User: Which surface does this antibody Fv cover on its target, a profilin from core chlorophytes?

Target: MSQASIAEAAKVALKDASRFLFFNEQGAVLASSFTVEPSELKPLEALYSDRDEAIKHGMVVLGTRYEVHRHHPPLIYGRTMGAVPEESEGCAICKIAKGLDGQACYGLITYQMPNISARMVPMLQKFCQEHLEAK

Starting design: VH: EVQLVESGGGLVQPGGSLKLSCAASGFYFLSYAMNWVRQAPGKGLEWVARINVGLPTADTYYADSVKDRFTISRDDSKNTAYLQMNNLKTEDTAVYYCAHLNRPTPGGSDYWGQGTLVTVSS VL: QTVVTQEPSLTVSPGGTVTLTCGSSTGAVENLDDVNWVQQKPGQAPRGLIGSLGRLASGTPARFSGSLLGGKAALTLSGVQPEDEAEYYCLLRYSRVYVFGGGTKLTVL

Computed backbone of the complex, before any changes:
């Protein structure tokens, strides 16, 4: 599965997301809608290692911190804090333990109102299962 | 209402030091990176430095022109970002702005302070 | 060494349409999420105009739009007003640093 193929599929299936990023445990970017900050990938993987540390540190994408509201692997998601609800942005990450090339893979989206986690998180999980899981 | 207020500018001799402050209010400081941008008299804008939120340590980035002389920092308990400027040169003379850049929310504002003047001269 | 290039100046009549461009010395500009536009009027502090993903900052009139055009970032003003006379800077995000363009002085005559 090429990077161009995953990105094209994500533009259709996840069109309501503001941003998407797909990467593997080796730090390879499989597809992204933005220029990735390399230092942000390992902390995103680390969300899955220790629930208390994940909640303490949150999720950081492009220098913006999202608080973790739900830590329920393979799904971790939450929102920016302190803004009025209409200005908050959501972030969700999904882990596929047996992904492409036998490696763990991760899918991440951000989204804004009116798109809420109840809709976007299941869409992300379905996309990751369809495109990142090893066959 | 979002406000960014810079302070600490002034007149300093070459080789000297200054520390600028940027007091932020009206938004959740802990979610956002902070930037310093400068503008020399009669010139364009120049990005100087960025500090991300801590995770567990905040990443920092600098323009080549100030690397190893300037240090950006933040105190999240005071909603304040700082720029420590050492070994100042005459070409560092500028108005220094702190700024929100790259906001993720639709309809949100990029926020800029009013600036603080730093003059480096003999 | 990374240089971000803008037209030094442009002129447009009131009600006209103008497009400002912003090119990178490192290659094509491919992601709107990497592009910001900033407006500065004489004697004033800069003001964010268009942020990430081409989104208008609060208070930015709808006549402004941000896009990608021919490998460059583009700012289009449709139905230009006299108060749009200003200097316009693009800001490009690279993985670790930001770089401003040299600015475009827009004159409305």

Model: It covers a patch of strands, loops and neighbouring helices. The light chain lies over target R19, F34 and T35, while the heavy chain spans target E37, the stretch from H57 to E67, and M81. Numbering is sequential along each chain. All structures and binding effects here are inferred by computation, not measured. Each trial is compared with the template, the best design so far.

User: What does light-chain D34T do?

Model: The aspartate hydrogen-bonds to target T35. With threonine, the design ranks lower. No reliable pose emerges, so loss of that bond is only a possible cause.

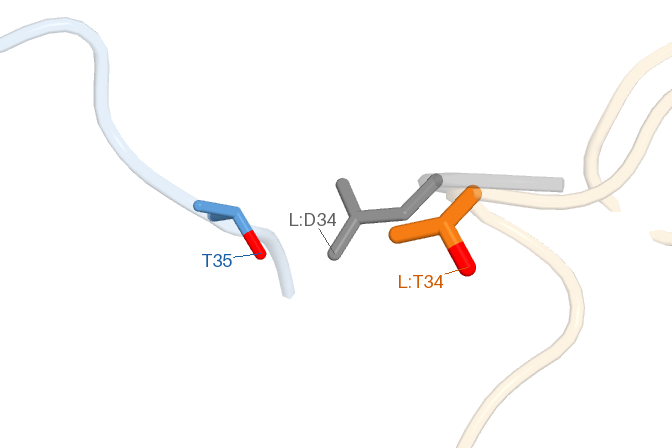
Light-chain D34T near target T35, with the old side chain gray, the new one orange and target residues blue. Each close-up shows one of several predicted models, with close polar atoms joined by dashes; the discussion ignores those that don't recur across predictions.

User: And heavy-chain P106G?

Model: This CDR-H3 proline rests against target Q112. The ranking hardly moves. Glycine makes no lasting contact, suggesting that the proline's packing contributes little.

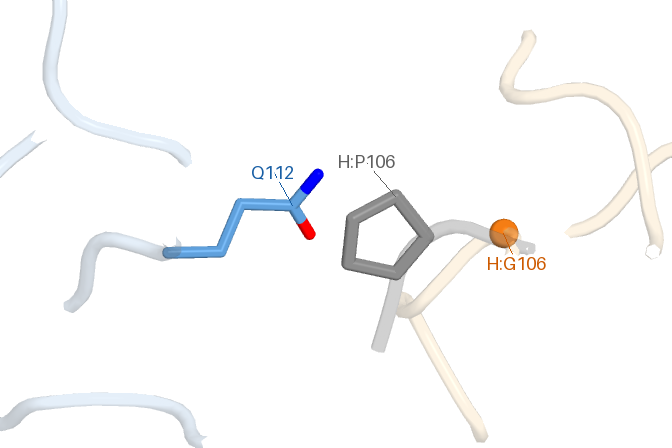
Heavy-chain P106G beside target Q112.

User: What about heavy-chain P106H?

Model: The same contact with target Q112 is at stake, and the variant ranks level with the template. Histidine finds no steady partner despite its size.

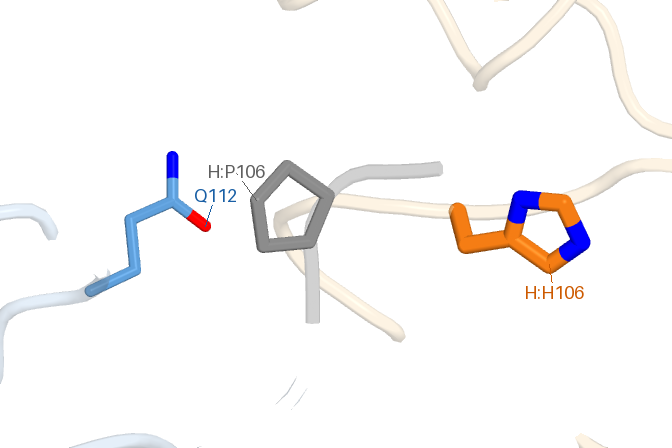
Heavy-chain P106H beside target Q112.

User: How do light-chain D33W and R93N fare together?

Model: The aspartate lies against target R19 and F34, forming a salt bridge with the former, while the arginine touches target L62. This variant is expected to be a far weaker binder. Its pose is uncertain. Trading a charge pair for a bulky ring may be costly, but the trial cannot separate the substitutions.

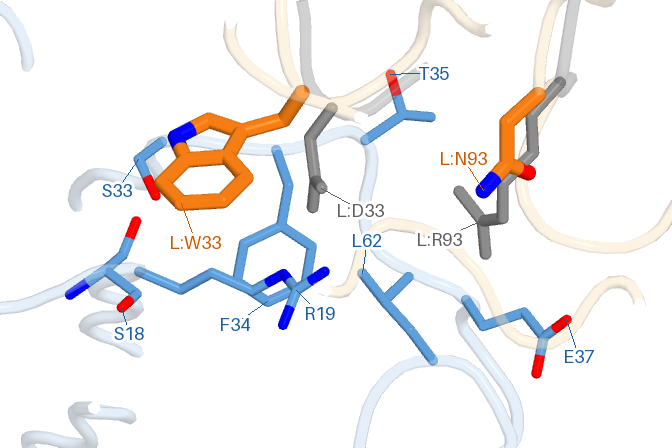
Light-chain D33W and R93N overlaid on the earlier pose, near target R19, F34 and L62.

User: What happens with light-chain R93K?

Model: This CDR-L3 arginine leans on target L62. Predicted binding is essentially unchanged. Lysine keeps the positive charge but has no stable contact, so that packing looks dispensable. The starting design remains the template.

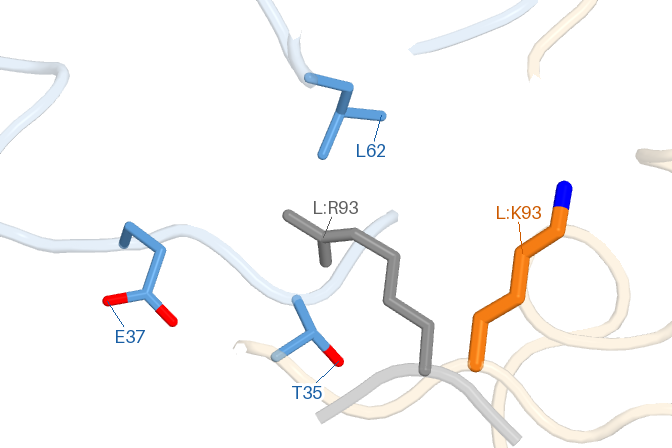
Light-chain R93K with target T35, E37 and L62.

User: And heavy-chain G54S?

Model: The glycine, in CDR-H2, has no consistent contact with the target. The variant ranks higher and becomes the template. The serine's backbone hydrogen-bonds to target R65, and heavy-chain L55 reaches target P43. Meanwhile, heavy-chain S31 loses a bond to the target R65 backbone, and light-chain N31 eases off target F34. Since the new bond uses the backbone, serine may help by steadying a flexible loop.

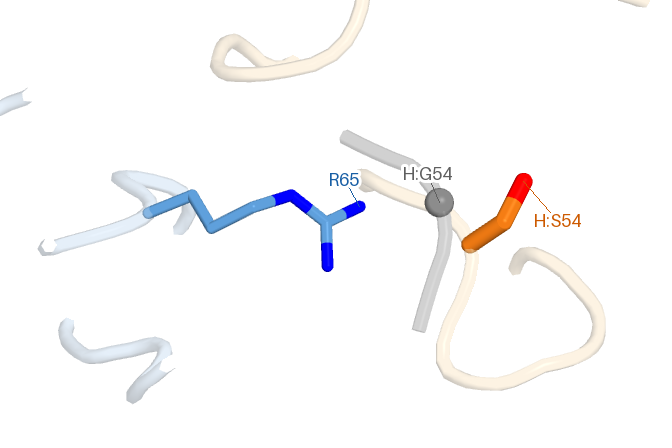
Heavy-chain G54S beside target R65.

User: What comes of heavy-chain V53S with L55Q?

Model: The valine sits against target V60 and R65, and the leucine against target P43 and V60. The pair ranks lower than the template. Serine makes a backbone hydrogen bond with target G63, which heavy-chain N52 now touches, and glutamine lies along target R65. Light-chain R55 loses its bond to target Q112. Removing the hydrophobic cover from target V60 probably outweighs the new contacts, though neither substitution can be singled out.

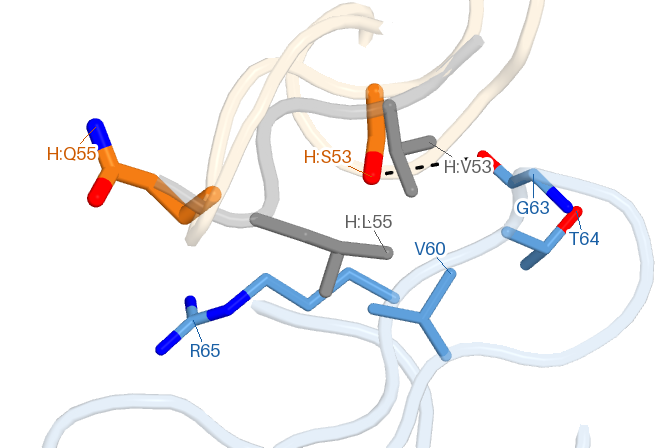
Heavy-chain V53S and L55Q near target V60, G63 and R65, with the old binder overlaid on the new pose.

User: How about heavy-chain G108R?

Model: This CDR-H3 glycine has no regular partner on the target. The design ranks about the same, so the template stays. Arginine forms a salt bridge with target E87, which heavy-chain T105 also contacts. The cost of desolvating and ordering a long charged side chain may cancel the gain.

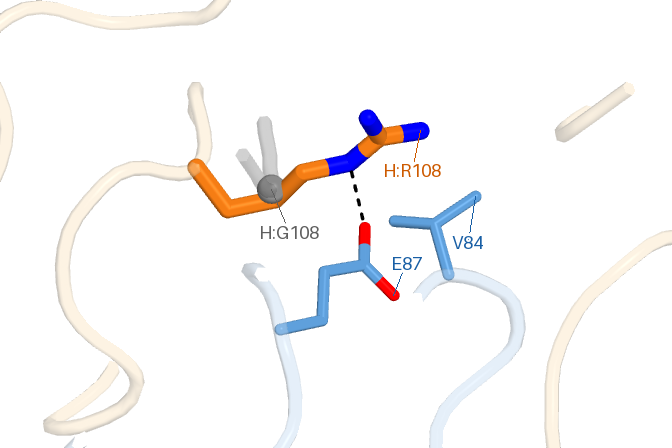
Heavy-chain G108R with target V84 and E87.

User: And heavy-chain N102W?

Model: In this template, the asparagine makes no persistent target contact. The substitution leaves the rank much as it was and is not kept. Tryptophan finds no steady partner either. Heavy-chain R103 and T105 engage target E87, while light-chain R93 trades polar contacts with target T35 and E37 for packing against target L62. These shifts may offset one another.

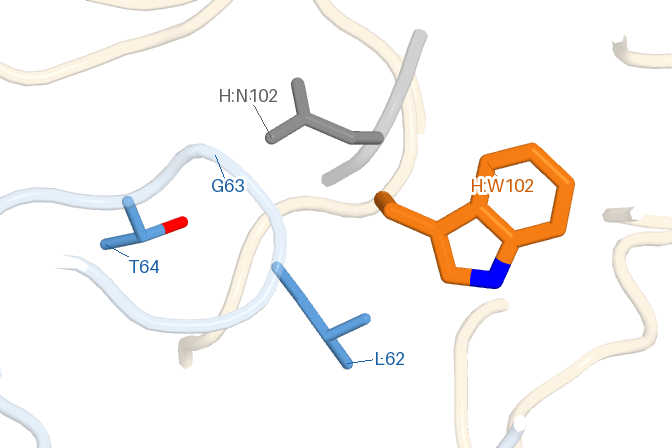
Heavy-chain N102W near target L62, G63 and T64.

User: What do heavy-chain Y28T and A33S do together?

Model: Both sit in CDR-H1, where the tyrosine touches target G82 and the alanine pairs backbone to backbone with target G63. The result is expected to be a stronger binder, and both substitutions enter the template. Threonine nestles against target M81 and hydrogen-bonds to its backbone. Serine keeps the pairing and adds a bond to the target G63 backbone. Small hydroxyl side chains plausibly suit these loops, but the credit cannot be divided.

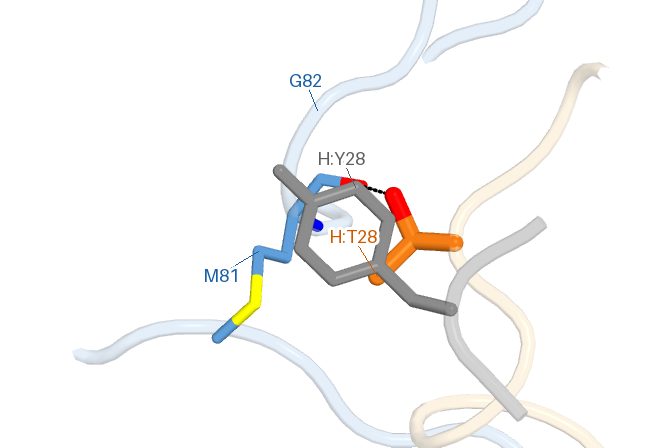
Heavy-chain Y28T beside target M81 and G82.

User: What about light-chain N31F?

Model: This CDR-L1 asparagine only grazes target S33, F34 and T35. With phenylalanine, the design ranks far higher and becomes the template. The ring lies along target S32 through T35. Light-chain D34 and L53 also settle against target T35 and R19 respectively, and heavy-chain Y61 hydrogen-bonds to target S39. A broad aromatic face likely fills space that asparagine leaves open.

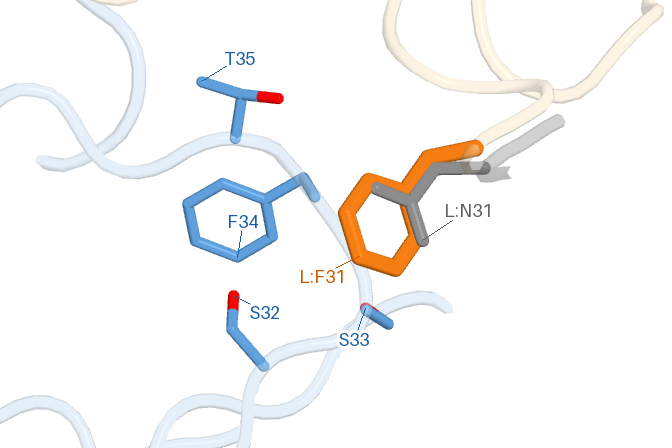
Light-chain N31F with target S32, S33, F34 and T35.

User: And light-chain D34N with R93M?

Model: The aspartate now presses against target T35 and hydrogen-bonds to its side chain and backbone, while the arginine also bonds to that backbone. This variant ranks far lower. Asparagine retains only the side-chain bond, and methionine holds no steady contact. Heavy-chain N52 and L55 lose their contacts with target E37 and H57 respectively, although heavy-chain D59 escapes the like charge of target E37. Releasing the target T35 backbone is a plausible cause, with either substitution or both responsible.

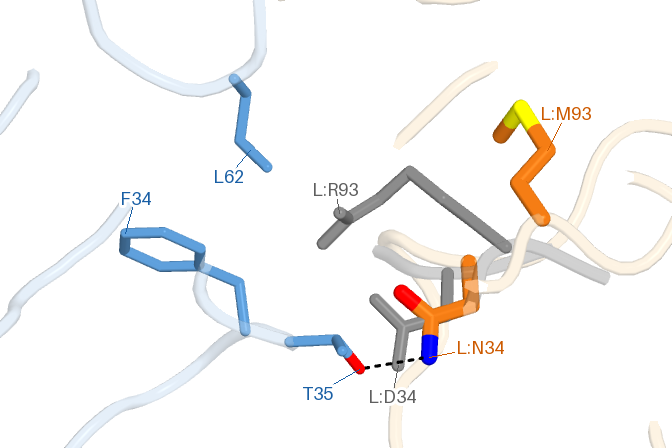
Light-chain D34N and R93M near target F34, T35 and L62.

User: How does heavy-chain L55I fare?

Model: The leucine covers target H57 and V60. Expected binding stays about the same, and the template keeps leucine. Isoleucine covers the same residues, and heavy-chain P56 joins in against target H57. Either hydrophobic shape appears to serve.

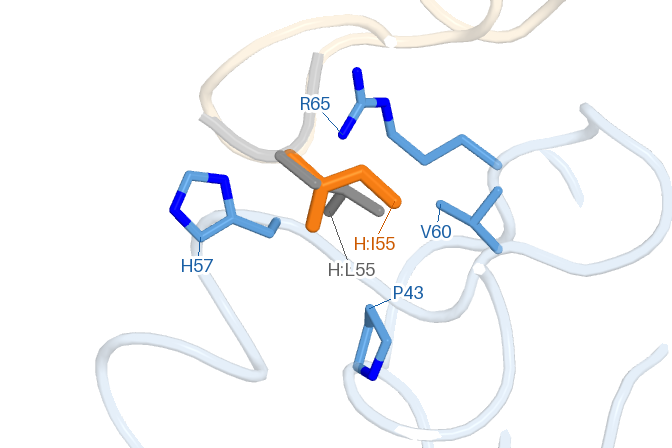
Heavy-chain L55I with target P43, H57, V60 and R65.

User: What does heavy-chain N52T do?

Model: This CDR-H2 asparagine hydrogen-bonds to target E37. The variant is expected to be a weaker binder. Threonine makes no stable contact, perhaps because its polar group cannot reach. Heavy-chain Y61 also loses its bond to target E37, and light-chain F31 slips off target T35. Target E37 gains a salt bridge with light-chain R93 and is no longer close to heavy-chain D59, but that apparently does not compensate.

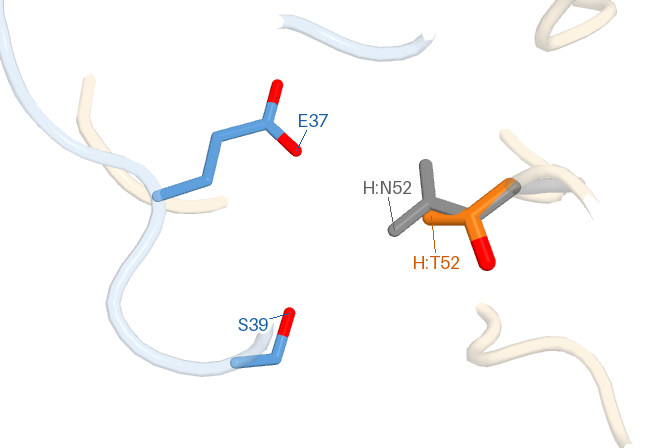
Heavy-chain N52T near target E37 and S39.

User: And heavy-chain P106T?

Model: The proline still rests on target Q112. The variant ranks alongside the template and is not adopted. Threonine has no lasting contact, and heavy-chain P104 leaves target T64. As with glycine and histidine, little seems to depend on this side chain.

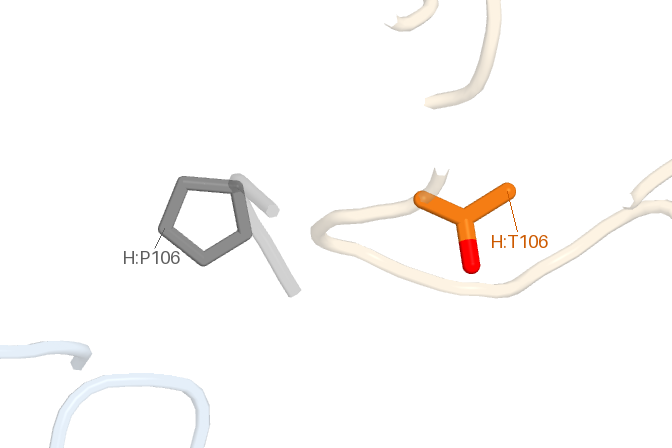
Heavy-chain P106T, with the old binder overlaid on the new pose and no target residue near enough to draw.

User: Which design ranks highest overall?

Model: The one carrying heavy-chain Y28T, A33S and G54S with light-chain N31F. It is expected to be a far stronger binder than the start, and its interface is modelled with confidence.

Final design: VH: EVQLVESGGGLVQPGGSLKLSCAASGFTFLSYSMNWVRQAPGKGLEWVARINVSLPTADTYYADSVKDRFTISRDDSKNTAYLQMNNLKTEDTAVYYCAHLNRPTPGGSDYWGQGTLVTVSS VL: QTVVTQEPSLTVSPGGTVTLTCGSSTGAVEFLDDVNWVQQKPGQAPRGLIGSLGRLASGTPARFSGSLLGGKAALTLSGVQPEDEAEYYCLLRYSRVYVFGGGTKLTVL

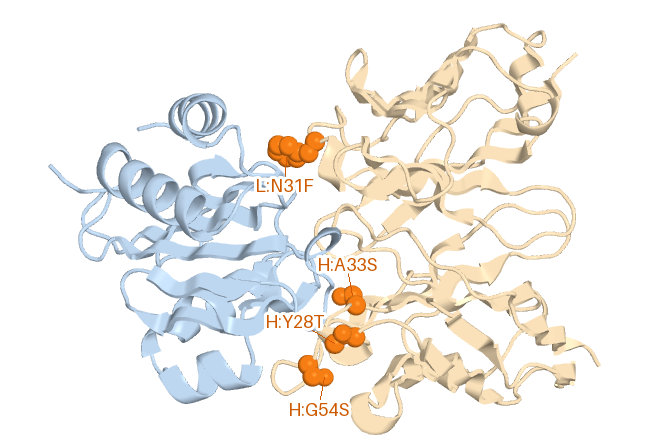
The final complex, with the target pale blue, the binder pale orange and side chains that differ from the start as orange spheres.

User: What does this target want from a binder?

Model: The predictions favor an aromatic ring at light-chain 31 over target S32 to T35, with aspartate at light-chain 34 bonding to target T35. On the heavy chain, they favor asparagine at 52 for target E37 and serine at 54 beside target R65.

Paired substitutions give less specific support for small hydroxyl residues at heavy-chain 28 and 33, hydrophobic ones at heavy-chain 53 and 55 over target V60, aspartate at light-chain 33 facing target R19, and a positive charge at light-chain 93.

Heavy-chain 106 tolerates every replacement tried, and the larger residues tried at heavy-chain 102 and 108 bring no clear gain. The predictions argue against making the cover over target V60 polar or giving up the hydrogen bonds around target T35 and E37.